Reshaping a minibinder against a fibronectin type-III domain

The surface this binder covers is a patch of beta strands with exposed aromatic side chains, bordered by loops of polar and charged residues. It belongs to the target, a fibronectin type-III domain-containing protein from Xiphophorus maculatus. All structures and binding effects here are model predictions, so experiments might show something different.

Target sequence: GVKQVVTNLSVFNVTTSSLFVYWTKPKGNSSFYRVHWKGGRINDQINVSETSLTISNLTAGEQYTITVSAVAADKLTEGKSETVVIYTSK

Starting minibinder, 87 residues: NYKISLEELKKMSEEELLELARRSPQLDHMMRQFAKKRYGLDFDDYDDEEELKKLAKFVKERIDEFIDFNKKKFGENLEIEVKENQQ

The predicted pose of the binder on its target:
């Protein structure tokens, strides 16, 4: 069946205000990925077609929970999300 | 895990690059992004060992460009995290 779960969700290039998040696309057809991040007063999301994203304008020394899910080609079916937790640099 | 510098990576053979890509999801991603963004080449079959071998060869043949691409994107001091299988 169609696998809707991204794998290898990971982060590098963490600075005081930004980080780079990346993942491996699931097998099957995905239309886009929904990326959500939350930490402190920040609670934002964006849809992207690529399997990575630089997240900017973050607060230094803050914990961020980053969640990524794949949205199927029908744009209605969203797979189970994957989550990674990271602190920005102080 | 351990970390390597971009300068250390530059000195590696094609076979060493391939082995590191197997142990570093970070490096694997960086190589695939380089091929896609600079050359429009999609190495999308993550389970295909032959595709990974071709990708490693592609990157090694263009190692200076690969290093520059990533320095511009992530900074001069970027390090690559590699998983230690034996730990």
């Amino acid at each position: 069946g169609v696998k809707q779960v991204v794998t290898n969700l990971s982060v590098f290039n963490v600075t005081t205000s930004s980080l780079f998040v990346y993942w491996t696309k699931p097998k099957g057809n995905s239309s886009f990925y929904r990326v959500h991040w939350k930490g402190g007063r920040i609670n934002d999301q964006i849809n992207v077609s690529e399997t990575s994203l630089t997240i900017s304008n973050l607060t230094a020394g803050e914990q961020y929970t980053i969640t990524v899910s794949a949205v199927a080609a029908d744009k209605l079916t969203e797979g189970k999300s994957e989550t990674v937790v990271i602190y920005t640099s102080k | 895990n351990y970390k390597i510098s971009l300068e250390e990576l530059k000195k590696m053979s094609e076979e060493e690059l391939l082995e590191l890509a197997r142990r570093s999801p970070q490096l694997d991603h960086m190589m695939r992004q380089f091929a896609k963004k600079r050359y429009g080449l999609d190495f999308d079959d993550y389970d295909d060992e032959e595709e990974l071998k071709k990708l490693a060869k592609f990157v090694k043949e263009r190692i200076d460009e690969f290093i520059d691409f990533n320095k511009k994107k992530f900074g001069e001091n970027l390090e690559i995290e590699v998983k230690e299988n034996q730990q």

Each round makes one or two changes to the best binder so far, called the parent, and is judged against it.

Problem 1. In binder helix 3, H29 rests against target F20 and Y22, while Q33 grazes target T51 and S52. How do H29W and Q33A together affect affinity?

Solution. Predicted affinity increases, and both changes enter the parent. W29 keeps the aromatic contacts, reaches target S52 and hydrogen bonds to target T51, while A33 makes no lasting contact. The larger ring may cover the patch better, but this round cannot separate the two changes.

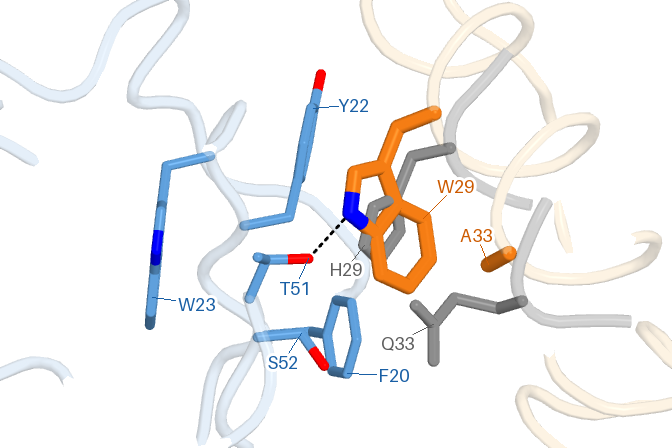
H29W and Q33A beside target F20, Y22, T51 and S52, with old side chains gray, new ones orange and target residues blue. The close-ups each come from a single predicted structure, whose polar contacts are dashed; some don't hold up in repeat predictions, and the text doesn't count them.

Problem 2. Binder Q26, in helix 3, touches target F12 and makes a backbone hydrogen bond with target Y22. Does Q26D make a better or a worse binder?

Solution. A worse binder is predicted, so the parent stays. D26 adds packing and another hydrogen bond with target Y22, but binder W29 loses its bond to target T51, and binder D47 its salt bridge to target K27. A shorter, charged side chain may shift the binder's seating.

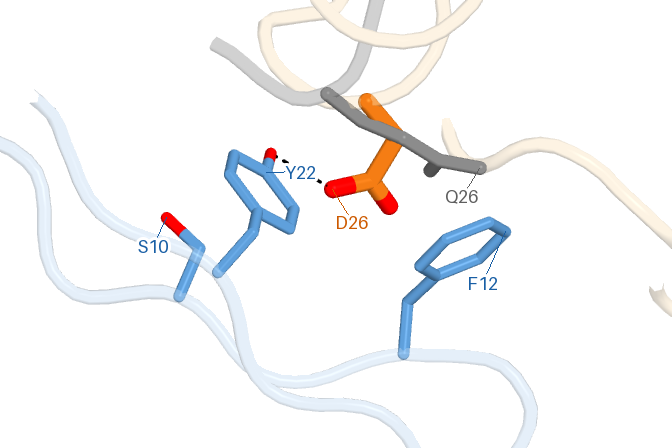
Q26D beside target S10, F12 and Y22.

Problem 3. Binder W29 contacts target F20, Y22, T51 and S52, while binder K37, also in helix 3, has no stable partner in this parent. What do W29V and K37A mean for target engagement?

Solution. Engagement is expected to be much weaker, and both are dropped. The variant cannot be placed reliably on the target. Losing the large ring is a plausible cause, though K37A may contribute.

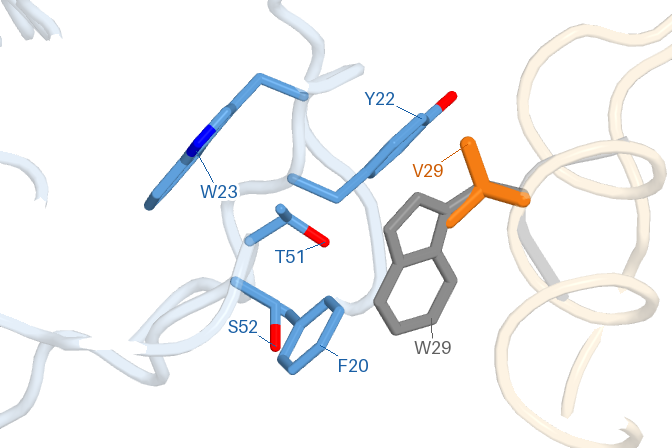
W29V laid onto the parent's pose, beside target F20, Y22, T51 and S52.

Problem 4. Binder F74, in helix 4, lies against target F12 and F20. How does F74L affect affinity?

Solution. Predicted affinity falls sharply, so F74 stays. No dependable bound arrangement emerges. Leucine is also hydrophobic, which suggests that the two target rings favor a flat aromatic partner.

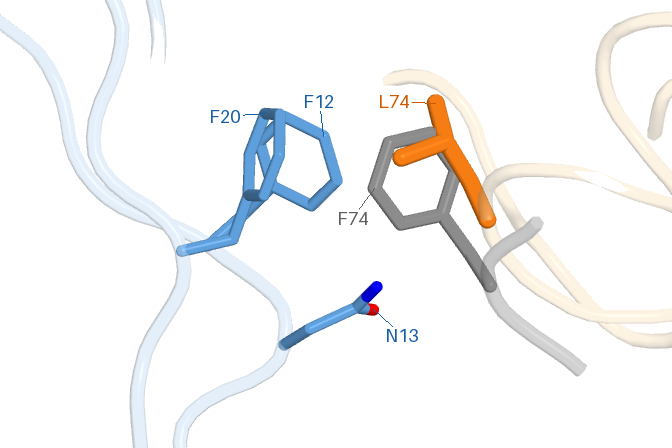
F74L beside target F12, N13 and F20.

Problem 5. Binder W29 spans target F20, Y22 and S52 and bonds to target T51. Does W29T alone give a better or a worse binder?

Solution. A far worse binder is predicted, and the parent stands. Its position on the target is uncertain. Threonine can hydrogen bond, but it is probably too small to span this patch, and its branching suits helices poorly.

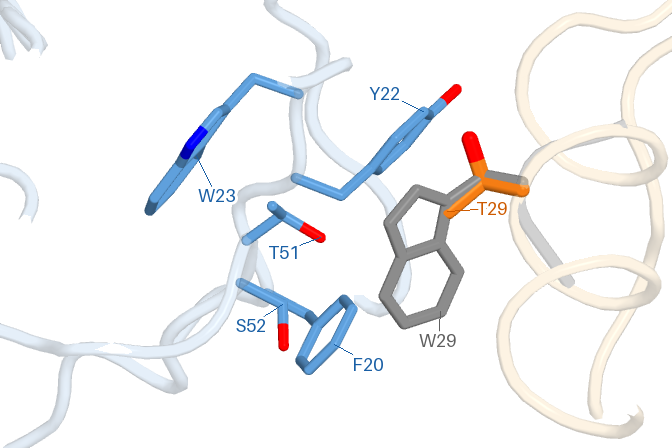
W29T laid onto the parent's pose, near target F20, Y22, T51 and S52.

Problem 6. Binder D45, in a loop, only brushes target K27. What does D45N mean for engagement?

Solution. Essentially no difference is predicted, and D45 remains. N45 has no persistent target contact, so the charge at this edge position seems to contribute little.

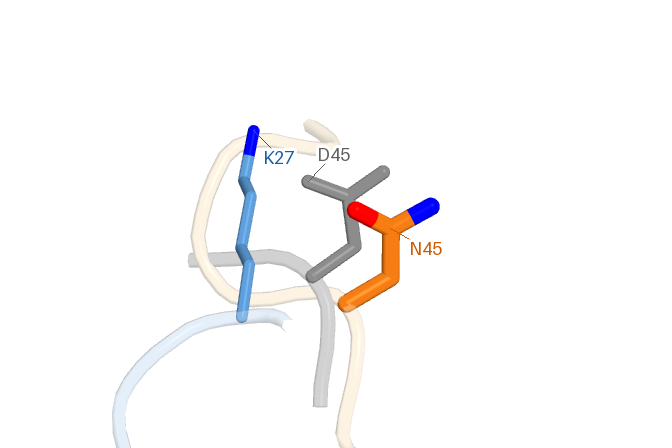
D45N beside target K27.

Problem 7. The ring of binder F74 meets target F12 and F20. What is the effect of F74W on affinity?

Solution. Computed affinity decreases, and the change is dropped. W74 touches both rings and target N13, but binder W29 loses its hydrogen bond to target T51. Tryptophan costs less than leucine, suggesting that the site prefers an aromatic ring of phenylalanine's size.

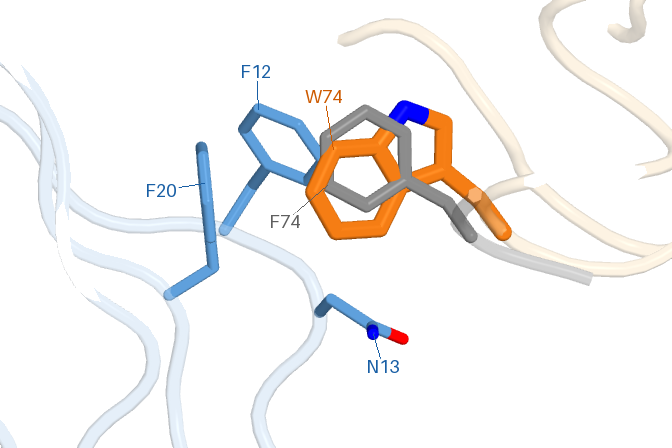
F74W beside target F12, N13 and F20.

Problem 8. Binder L78, in a loop, leans on target F12. Is the binder better or worse with L78Q?

Solution. A better binder is predicted, and it becomes the parent. Q78 still touches target F12 and adds a hydrogen bond to target N13, while binder M30 now also meets F12. A flexible amide may suit this boundary between aromatic and polar surface.

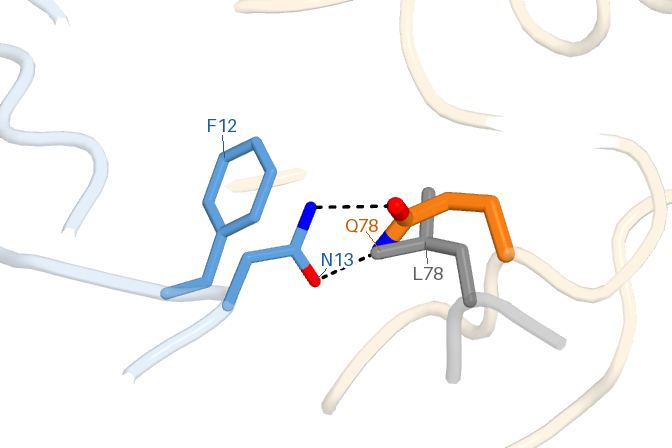
L78Q beside target F12 and N13.

Problem 9. Binder W29 covers target F20, Y22 and S52, and now bonds to both the backbone and side chain of target T51. What does W29H mean for engagement?

Solution. Weaker engagement is expected, so W29 stays. H29 retains only the contact with target Y22. This reversal isolates tryptophan's benefit, which probably comes from combining broad packing with hydrogen bonding.

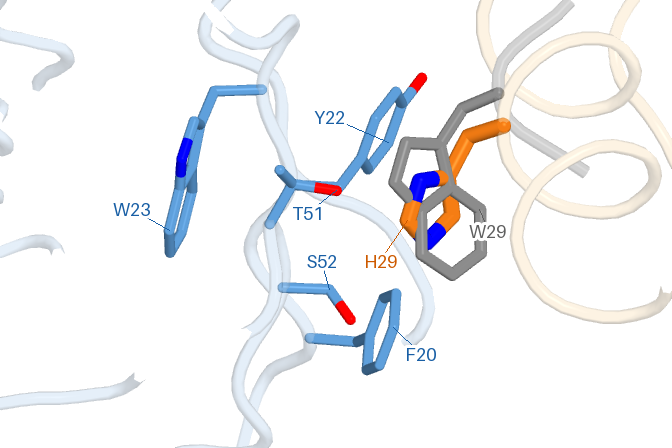
W29H beside target F20, Y22, T51 and S52.

Problem 10. Binder Q78 touches target F12 and hydrogen bonds to target N13. How does Q78M affect affinity?

Solution. Modelled affinity decreases, and the parent is kept. M78 reaches target F12 without bonding to N13, and binder M30 loses its own F12 contact. Methionine has similar length, so the missing amide is the likely cause.

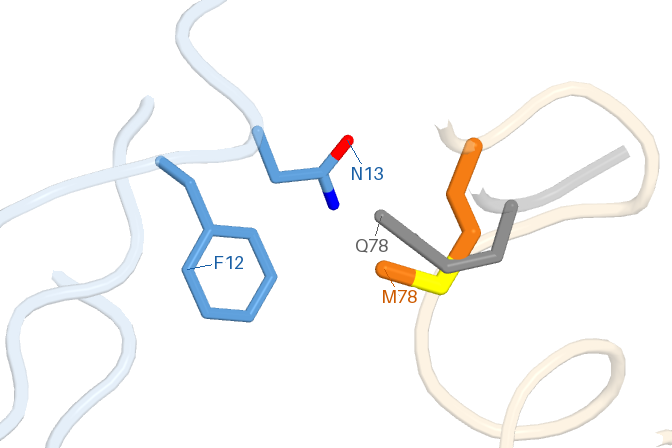
Q78M beside target F12 and N13.

Problem 11. Binder Q26 sits against target F12, with a backbone hydrogen bond to target Y22. Does Q26W make a better or a worse binder?

Solution. A much worse binder is predicted, so Q26 stays. W26 contacts target F12, F20 and Y22, but the backbone bond disappears. So do the links from binder M30 to target F12 and binder Q78 to target N13. The bulky ring may gain its contacts by displacing its neighbors.

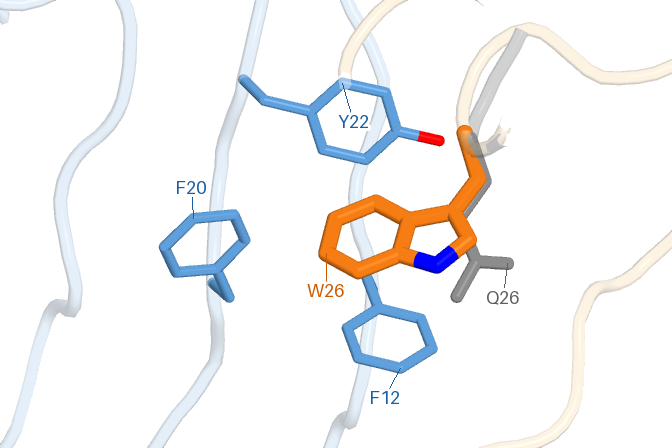
Q26W beside target F12, F20 and Y22.

Problem 12. Binder P25, in helix 3, makes only glancing contact with target Y22. What does P25N mean for engagement?

Solution. Stronger engagement is predicted, and N25 joins the parent. It nestles against target N8 and Y22. Asparagine probably reaches surface that the constrained proline ring cannot, and may also relax the local backbone.

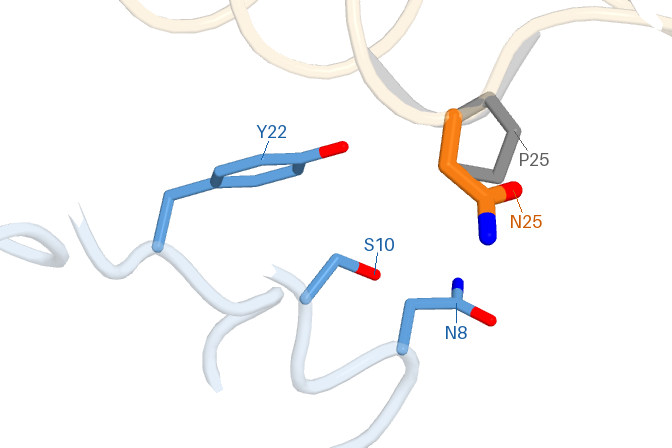
P25N beside target N8, S10 and Y22.

Problem 13. In helix 3, binder M30 touches target F12, and binder K37 currently forms a salt bridge with target E50. How do M30P and K37T together affect affinity?

Solution. Predicted affinity drops steeply, and neither is kept. The variant has no trustworthy placement on the target. Proline may disrupt the helix, and threonine cannot form the salt bridge, but their shares of the loss are unknown.

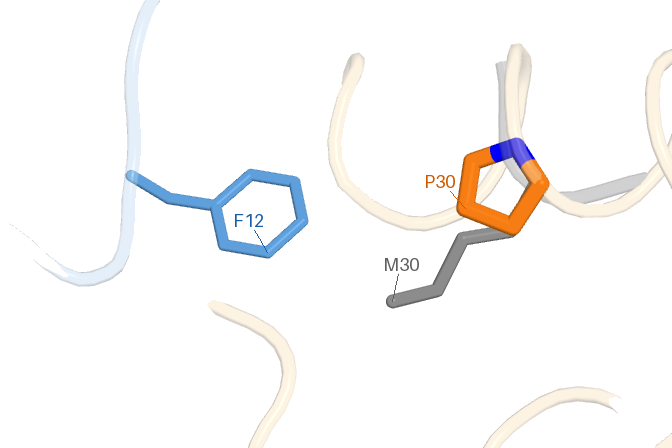
M30P laid onto the parent's pose, beside target F12.

Problem 14. Binder M30 lies against target F12. Is the binder better or worse with M30F?

Solution. A far worse binder is expected, and M30 remains. F30 still meets target F12, but binder Q78 loses its hydrogen bond to target N13. A rigid ring may fit poorly where methionine can bend, although the contacts hardly explain so large a loss.

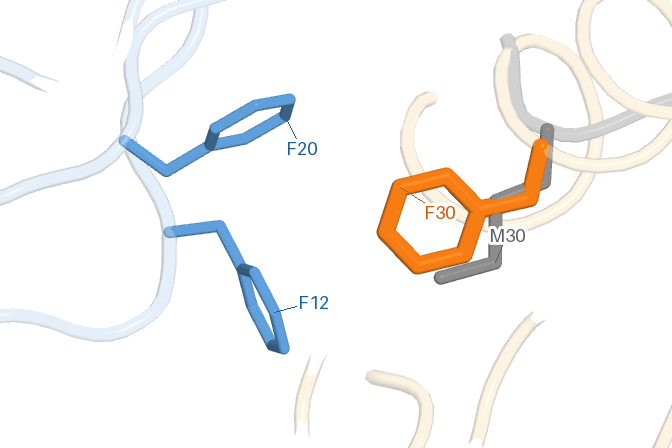
M30F beside target F12 and F20.

Problem 15. In this parent, binder Q78 holds the target through a hydrogen bond to its N13. What does Q78H mean for engagement?

Solution. Much weaker engagement is predicted, so Q78 stays. H78 keeps that bond and touches target F12, and binder Q26 gains packing with target Y22. However, binder M30 leaves target F12, and binder D44 loses its salt bridge to target K25. Bonding to N13 is apparently not enough, and glutamine's flexibility may help preserve the other contacts.

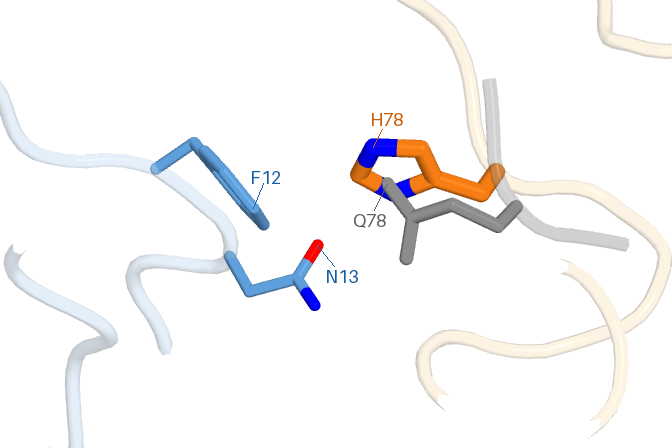
Q78H beside target F12 and N13.

Problem 16. Binder A33, in helix 3, makes no consistent contact with the target. How does A33Q affect affinity?

Solution. There is no discernible effect on predicted affinity, and A33 remains. Q33 hydrogen bonds to target T51 and binder N25 to target S10, while binder W29 loses its bond to the T51 backbone. These shifts may offset one another, and the result supports H29W as the useful change in round 1.

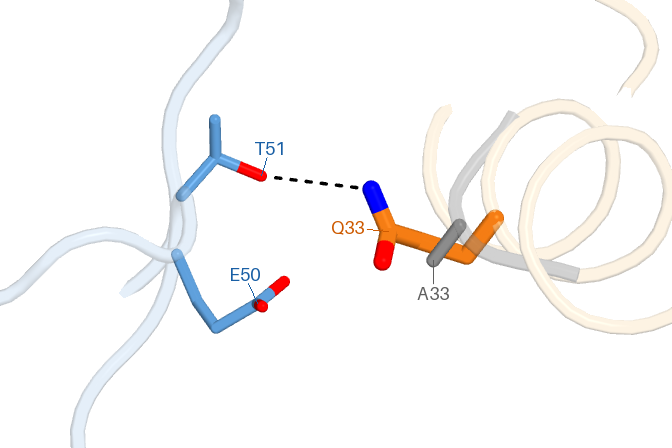
A33Q beside target E50 and T51.

The best design is the parent from round 12, carrying P25N, H29W, Q33A and L78Q. It is predicted to bind far better than the starting design, and its interface is modelled with confidence.

Final sequence: NYKISLEELKKMSEEELLELARRSNQLDWMMRAFAKKRYGLDFDDYDDEEELKKLAKFVKERIDEFIDFNKKKFGENQEIEVKENQQ

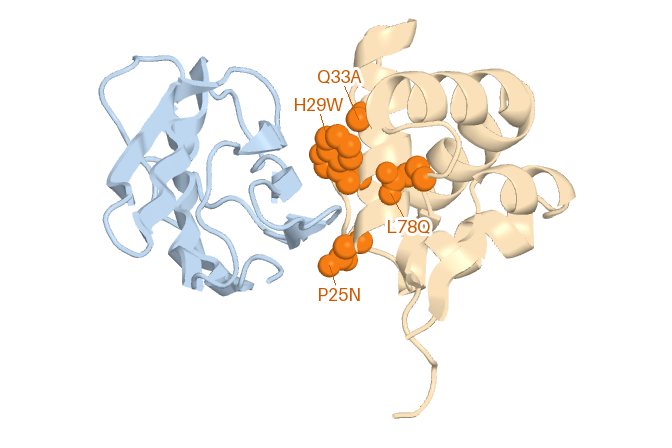
The final complex, with the target pale blue, the binder pale orange and side chains that differ from the start as orange spheres.

The predictions favor a binder that covers target F12, F20 and Y22 while bonding to the polar residues around them. On the binder, that means tryptophan at 29 to reach from the rings to target T51, and phenylalanine at 74 and flexible methionine at 30 against target F12. Neutral amides suit the neighboring positions: asparagine at 25 by target N8 and Y22, glutamine at 26 by target F12 and Y22, and glutamine at 78 by target N13.

At the rim, binder K37, D44 and D45 pair with target E50, K25 and K27, respectively, and binder Y46 rests on target T24. The value of these contacts is less certain, and both D45N and A33Q are tolerated. The predictions disfavor smaller side chains at binder position 29, leucine or tryptophan at 74, aspartate or tryptophan at 26, phenylalanine at 30, and hydrophobic residues or histidine at 78. Proline at 30 is also suspect, though never tried alone. A new contact tends to help only when the rest of the interface stays in place.